# Editing an antibody Fv against a Ner DNA-binding protein

The target is a bacterial Ner winged helix-turn-helix DNA-binding domain-containing protein.

Target sequence: MMQQDWHPADIIAALKKRGTSLAAVSRNAGLASSTLTNALNRRWPKGERLIAEALGIAPEQIWPSRYR

Starting Fv, numbered sequentially along each chain: VH: EVQLVQSGAEVKKPGASVKVSCKASGYTITNHIHHWVRQAPGQGLEWIGYINLMLDRITYRRKFQGRVTMTADTSTSTVYMELSSLRSEDTAVYYCARQKIPVTYDILDIYWGQGTLVTVSS VL: DVQVTQSPSSLSASVGDRVTITCRSSQSIEDPDEENVVSWYLHKPGKAPQLLIYENSNRASGVPDRFSGSGSGTDFTLTISSLQPEDFATYYCQQQYGGAMTFGQGTKVEIK

Computed backbone of the complex, before any changes:
Amino acid sequence: MMQQDWHPADIIAALKKRGTSLAAVSRNAGLASSTLTNALNRRWPKGERLIAEALGIAPEQIWPSRYR
Amino acid sequence: EVQLVQSGAEVKKPGASVKVSCKASGYTITNHIHHWVRQAPGQGLEWIGYINLMLDRITYRRKFQGRVTMTADTSTSTVYMELSSLRSEDTAVYYCARQKIPVTYDILDIYWGQGTLVTVSS
Amino acid sequence: DVQVTQSPSSLSASVGDRVTITCRSSQSIEDPDEENVVSWYLHKPGKAPQLLIYENSNRASGVPDRFSGSGSGTDFTLTISSLQPEDFATYYCQQQYGGAMTFGQGTKVEIK
Repeated sequence: MMQQDWHPADIIAALKKRGTSLAAVSRNAGLASSTLTNALNRRWPKGERLIAEALGIAPEQIWPSRYR
Repeated sequence: EVQLVQSGAEVKKPGASVKVSCKASGYTITNHIHHWVRQAPGQGLEWIGYINLMLDRITYRRKFQGRVTMTADTSTSTVYMELSSLRSEDTAVYYCARQKIPVTYDILDIYWGQGTLVTVSS
Repeated sequence: DVQVTQSPSSLSASVGDRVTITCRSSQSIEDPDEENVVSWYLHKPGKAPQLLIYENSNRASGVPDRFSGSGSGTDFTLTISSLQPEDFATYYCQQQYGGAMTFGQGTKVEIK
């Protein structure tokens, strides 16, 4: 049984539950507020790592399909 | 504990260059943003640019483009800012500031060095 | 480049006064996914700047309750509800846009 990638809404919700946001993670990494949205839509290993670190888990746990 | 220790004061002549160091301890610089900010006498704070070691990205404020170079040496945990073609208006206290990229439940955290006075006089 | 304008440039106040400083960004919000985010710093001569407020309204660690921030869009406010002797300093708003830090010109708060 293959693990599924997290739905973008679940990623956003998980960040909010941790007292942050995708926009805040993006700004705090020195990017425009909307830039990390690109990691939700397509492969971007550095952007994925930023989100994963904000969630406290490995990127392959969020996007198993991207890290085979 | 986090510490940022900057190099000592410098006196330079117009046209010279200065390279200010910022030695970090208490954290690993490779996952952080390091800003450089200056304050000339009687003036406000002025952002010069940053080096983002997480993203391998360097950004300079437009007015400094072509005169400033920011580098890092991870083996010595030190970041540098070099400003060339110095003018009298470059006389200022230069600060490095570390911005932490948040990890789980982190809040925004910025830590500043003690400042380095650079005096440019003929 | 984004410009940030503070008002007033200076003010005189007494201990216990309520102080309000405003900050206006030249950046309009054209992209609905963008937003202007402001931090506020306290700066005293010979010392490094001290962060007071980040993300418009969040107090930094160890910052007393008398400091509050508000605002959105292009207009932001720092309020000191009851000025204390240690609060006489220069205050800067700082906008982060695309990773750049843009500081206002500063507001000097002096004892009356």

All structures and binding outcomes here are computed predictions, untested by experiment.

## 1. Heavy-chain L108E

Heavy-chain Leu108, in CDR-H3, only grazes target Asn28. If L108E is made, binding is likely to be poorer than for the starting design, which remains the current lead. The variant cannot be placed reliably on the target, so contacts offer no explanation.

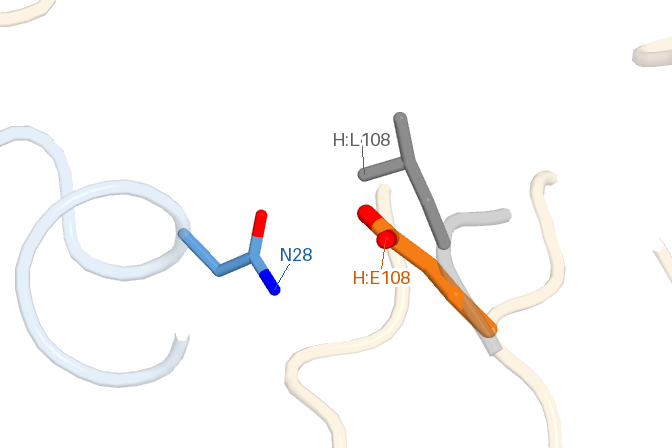
Heavy-chain L108E near target Asn28, with the old side chain gray, the new one orange and the target blue. In every panel, a dashed line is a polar contact in that particular model; the text counts only contacts that most of the models share.

## 2. Heavy-chain M54F

M54F replaces a CDR-H2 methionine lying against target Arg49 and Leu50, both in a helix. The predicted interaction gains greatly in strength over the current lead, and the edit is carried forward. Heavy-chain Phe54 keeps both contacts and adds packing and a backbone hydrogen bond to target Lys46. A rigid ring probably suits the nonpolar surface formed by leucine and the stems of lysine and arginine.

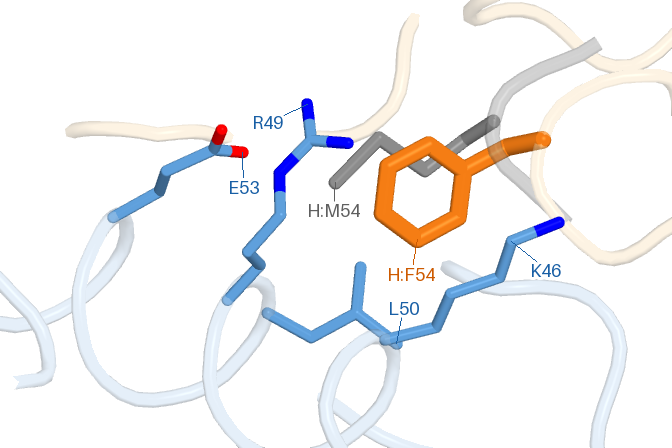
Heavy-chain M54F with target Lys46, Arg49, Leu50 and Glu53.

## 3. Light-chain Q96E

Light-chain Gln96, in CDR-L3, rests against target Arg27 and hydrogen-bonds to its backbone. With Q96E, predicted binding comes out far weaker than for the current lead. No dependable binding mode emerges. Glutamate lacks the amide hydrogen donor, so it probably cannot maintain that backbone bond.

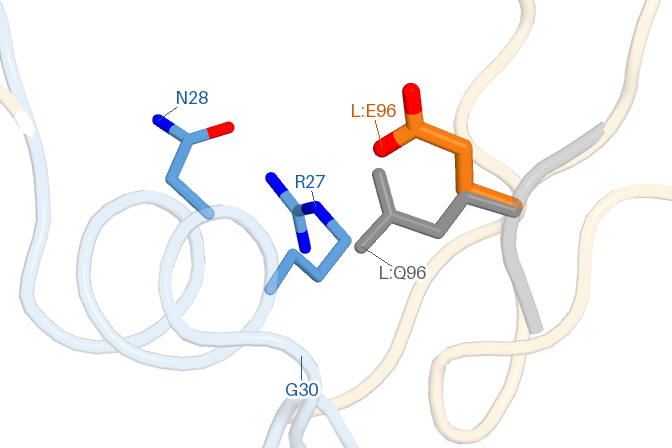
Light-chain Q96E overlaid on the earlier pose, with target Arg27, Asn28 and Gly30.

## 4. Heavy-chain I33Q

Heavy-chain Ile33, in CDR-H1, contacts target Ala29. If I33Q is made, binding is likely to be poorer than the current lead's. The glutamine hydrogen-bonds to the backbone of target Asn28, but the Ala29 contact goes, as does that between heavy-chain Leu55 and target Lys46. The new bond apparently fails to repay the lost packing.

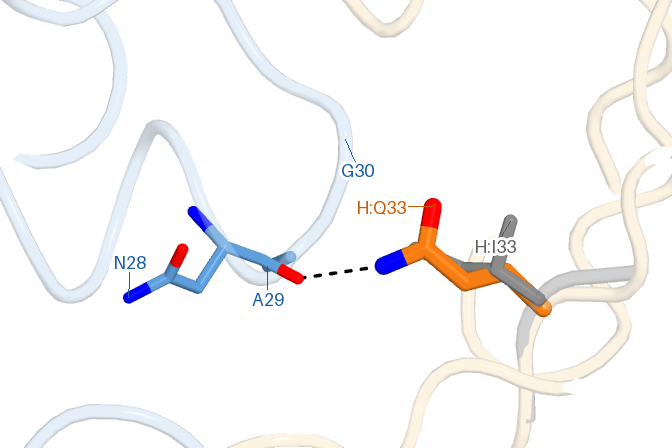
Heavy-chain I33Q with target Asn28, Ala29 and Gly30.

## 5. Light-chain E55W

E55W replaces a CDR-L2 glutamate that forms a salt bridge with target Arg27. The modelled interaction loses strength against the current lead. The tryptophan lies against target Asn28, and light-chain Glu34 gains a bond to the backbone of target Ser34. Neither seems to compensate for the missing charge pair.

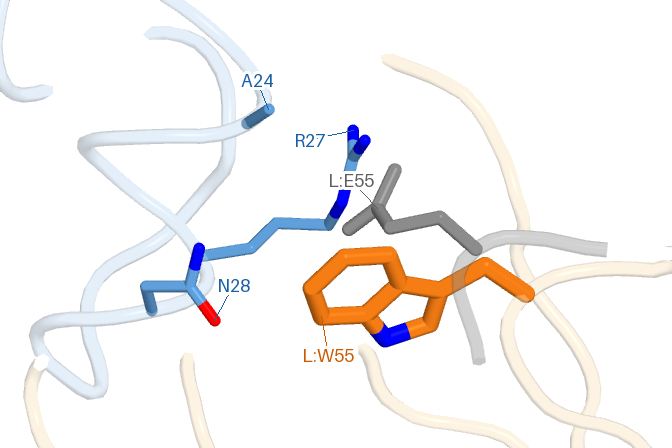
Light-chain E55W with target Ala24, Arg27 and Asn28.

## 6. Heavy-chain F54L

Heavy-chain Phe54 covers target Lys46, Arg49 and Leu50. With F54L, computed binding comes out weaker than for the current lead. Leucine retains only the backbone hydrogen bond to target Lys46, suggesting that this patch needs the ring's breadth as well as its hydrophobicity.

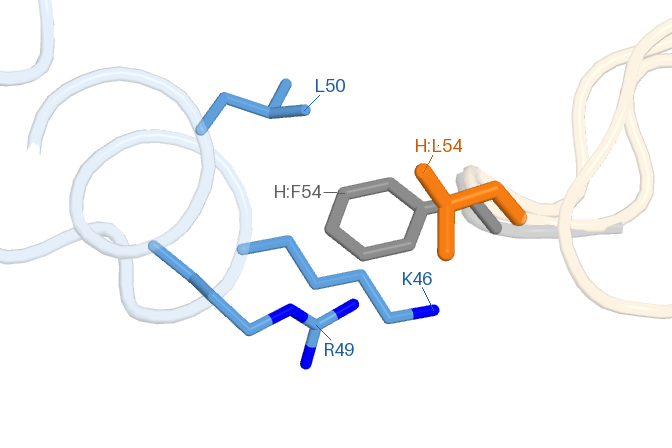
Heavy-chain F54L with target Lys46, Arg49 and Leu50.

## 7. Heavy-chain Q99A

Heavy-chain Gln99, in CDR-H3, hydrogen-bonds to the backbone of target Asn28. If Q99A is made, binding is likely to be much poorer than the current lead's. The variant's placement is uncertain. Alanine's methyl group cannot make that bond, which may anchor the loop at the end of the target helix.

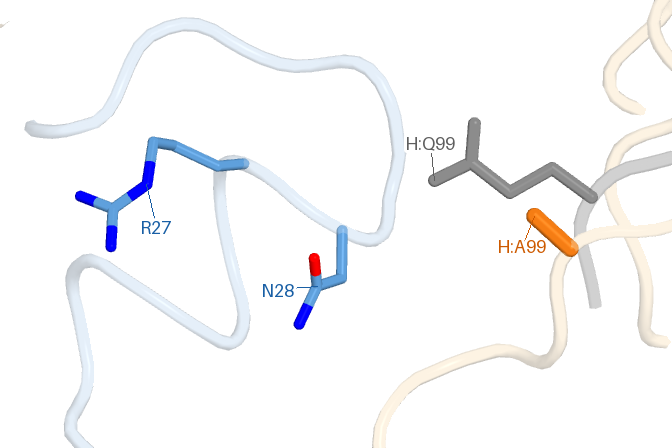
Heavy-chain Q99A with target Arg27 and Asn28.

## 8. Light-chain V37W

V37W replaces a CDR-L1 valine that sits against target Arg27. The predicted interaction loses strength against the current lead. Tryptophan touches both target Ala24 and Arg27, but the salt bridge from light-chain Glu55 disappears. The bulky ring probably crowds the groups surrounding the arginine.

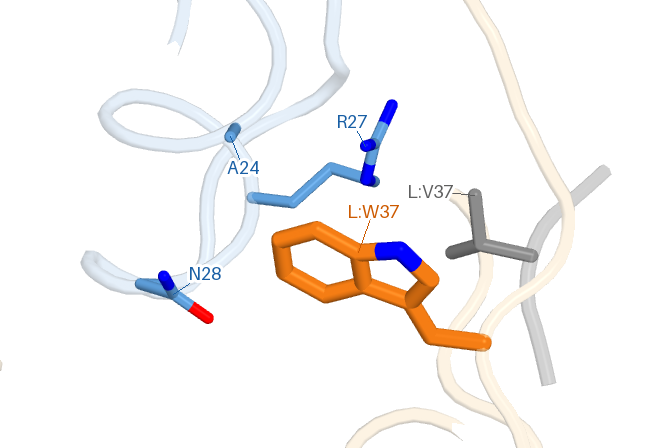
Light-chain V37W with target Ala24, Arg27 and Asn28.

## 9. Heavy-chain D56Q

Heavy-chain Asp56, in CDR-H2, forms a salt bridge with target Lys46. With D56Q, predicted binding comes out far weaker than for the current lead. The complex has no trustworthy arrangement, but neutral glutamine cannot balance the lysine's charge, a plausible cause.

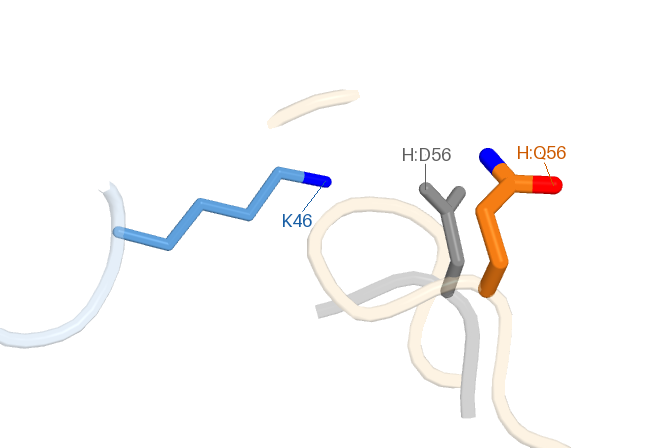
Heavy-chain D56Q overlaid on the earlier pose, with target Lys46.

## 10. Heavy-chain L55N

Heavy-chain Leu55, in CDR-H2, nestles against target Leu31 and Lys46. If L55N is made, binding is expected to be much poorer than the current lead's. Asparagine finds no lasting contact, and the Fv docks differently. A shorter, polar side chain probably cannot supply the hydrophobic contact that helps orient the binder.

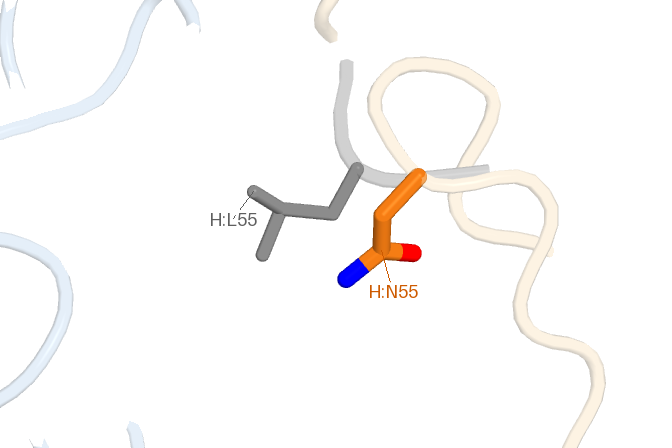
Heavy-chain L55N, with the old binder overlaid on the new pose and no target residue close enough to draw.

## 11. Heavy-chain F54Y

F54Y adds a hydroxyl to the ring covering target Lys46, Arg49 and Leu50. The computed interaction loses strength against the current lead. Tyrosine gains a hydrogen bond to target Arg49 and keeps the other contacts, except for packing against Lys46. Light-chain Glu34 and Glu35 also add contacts, with target Ser34 and Arg27 respectively. The lost packing, or the cost of stripping water from the hydroxyl, may outweigh these gains.

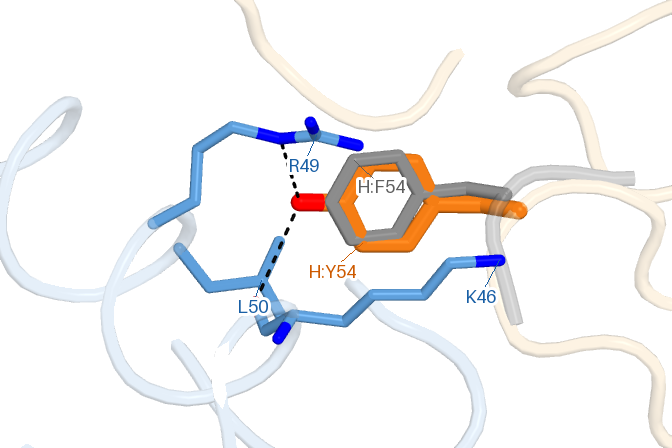
Heavy-chain F54Y with target Lys46, Arg49 and Leu50.

## 12. Light-chain V37T

Light-chain Val37 touches target Arg27. With V37T, modelled binding comes out weaker than for the current lead. Threonine has a similar shape and keeps the contact, so contacts alone do not explain this. Taken with V37W, it suggests a preference for a side chain both small and nonpolar.

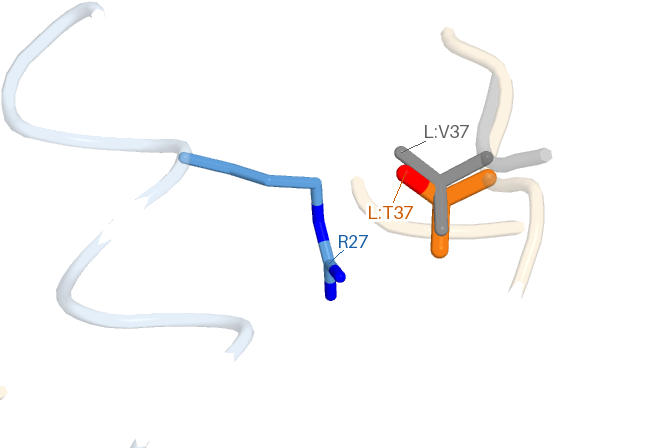
Light-chain V37T with target Arg27.

## 13. Light-chain M101Y

Light-chain Met101, in CDR-L3, has no consistent contact with the target. If M101Y is made, binding is likely to be better than the current lead's, and the edit joins heavy-chain M54F. Tyrosine only brushes target Arg27 and Gly30. It may fill space or steady neighbouring loops, but such light contacts leave the cause open.

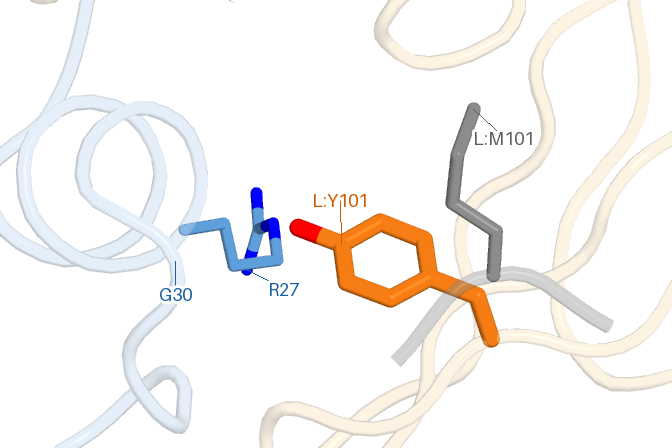
Light-chain M101Y with target Arg27 and Gly30.

## 14. Light-chain E35P

E35P replaces a CDR-L1 glutamate that lies along target Arg27 and forms a salt bridge with it. The predicted interaction loses much strength against the current lead. Proline merely skims target Thr35, and the Fv shifts, separating heavy-chain Asp56 from target Lys46 and light-chain Glu55 from target Ala24. Both the lost charge and proline's constrained backbone could contribute.

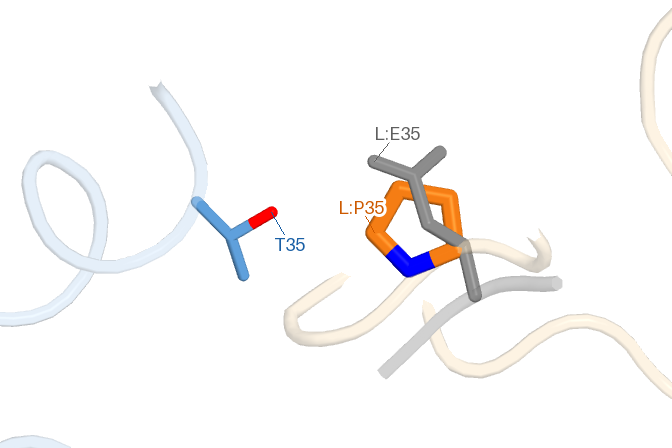
Light-chain E35P near target Thr35, with the old binder overlaid on the new pose.

## 15. Light-chain E55K

Light-chain Glu55 now touches target Ala24 as well as pairing with Arg27. With E55K, computed binding comes out weaker than for the current lead. Lysine loses the salt bridge and scarcely reaches target Ala24. As with E55W, the likely problem is removing a negative charge beside the arginine.

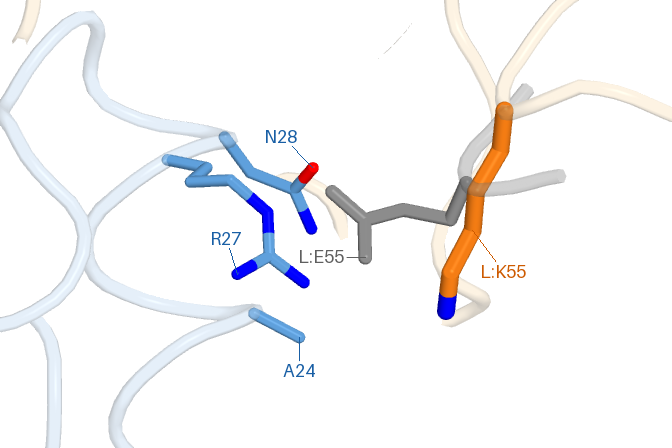
Light-chain E55K with target Ala24, Arg27 and Asn28.

## 16. Heavy-chain D106G

Heavy-chain Asp106, in CDR-H3, makes glancing contact with target Thr20. If D106G is made, binding is likely to be better than the current lead's, and the edit is carried forward. Glycine itself only grazes target Thr20, Asn28 and Ala54, but its heavy-chain neighbours gain contacts. Ile101 meets target Ala29, Thr104 hydrogen-bonds to target Glu53, and Tyr105 makes a backbone-to-backbone bond with target Ala54. Glycine's flexibility probably lets the loop settle closer.

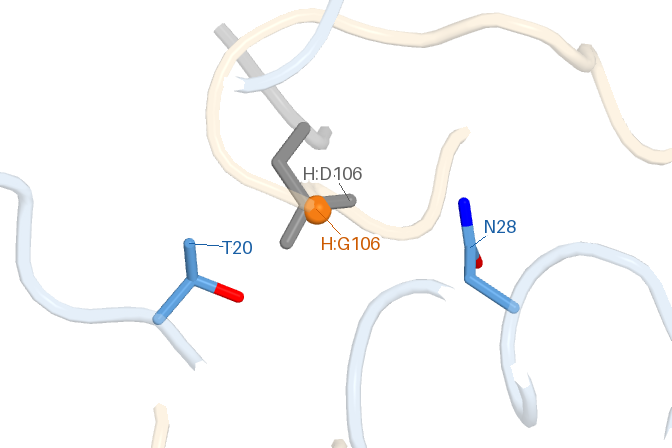
Heavy-chain D106G with target Thr20 and Asn28.

## 17. Heavy-chain F54L

F54L again replaces the ring over target Lys46, Arg49 and Leu50, now alongside heavy-chain D106G and light-chain M101Y. The modelled interaction loses strength against the current lead. Leucine keeps the backbone bond to target Lys46 but packs only against Leu50. Heavy-chain Pro102 trades target Leu50 and Glu53 for Asn28, and heavy-chain Thr104 loses its bond to target Glu53. The ring may therefore also help seat CDR-H3.

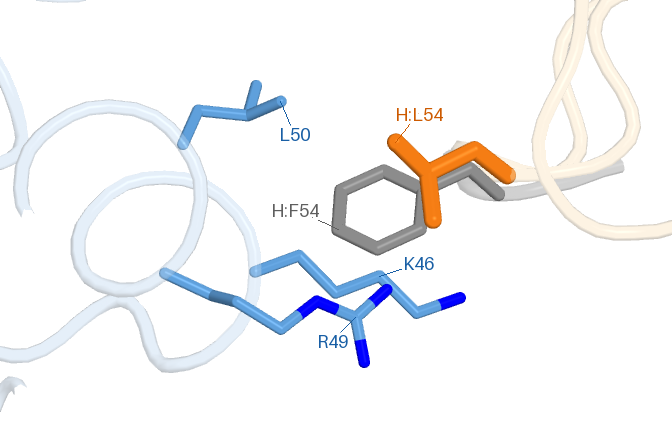
Heavy-chain F54L with target Lys46, Arg49 and Leu50.

## What this target wants from a binder

The best design carries heavy-chain M54F+D106G and light-chain M101Y. Its interface is confidently modelled, and its predicted binding is far better than that of the starting design.

Final Fv: VH: EVQLVQSGAEVKKPGASVKVSCKASGYTITNHIHHWVRQAPGQGLEWIGYINLFLDRITYRRKFQGRVTMTADTSTSTVYMELSSLRSEDTAVYYCARQKIPVTYGILDIYWGQGTLVTVSS VL: DVQVTQSPSSLSASVGDRVTITCRSSQSIEDPDEENVVSWYLHKPGKAPQLLIYENSNRASGVPDRFSGSGSGTDFTLTISSLQPEDFATYYCQQQYGGAYTFGQGTKVEIK

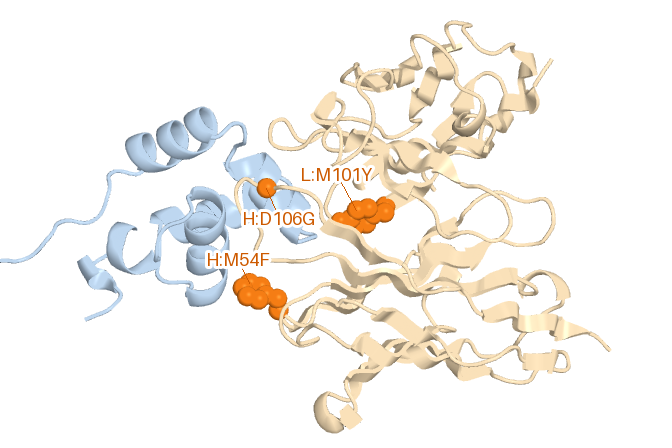
The final complex, with the target pale blue, the binder pale orange and side chains that differ from the start as orange spheres.

Around target Leu31, Lys46, Arg49 and Leu50, the predictions favor hydrophobic packing next to a negative charge, supplied by heavy-chain Phe54, Leu55 and Asp56. Phenylalanine is preferred to methionine, leucine and tyrosine at heavy-chain position 54.

Around target Arg27, they favor acidic light-chain Glu35 and Glu55 beside a small, nonpolar light-chain Val37. The backbone of target Arg27 and Asn28 suits the amides of light-chain Gln96 and heavy-chain Gln99, while target Ala29 suits nonpolar heavy-chain Ile33. Light-chain Tyr101 and a flexible heavy-chain Gly106 are also favored, despite little direct contact.

The predictions argue against removing salt bridges or amide donors, making the nonpolar contacts polar, and crowding target Arg27. An added hydrogen bond is not expected to help here when it comes at the cost of existing packing.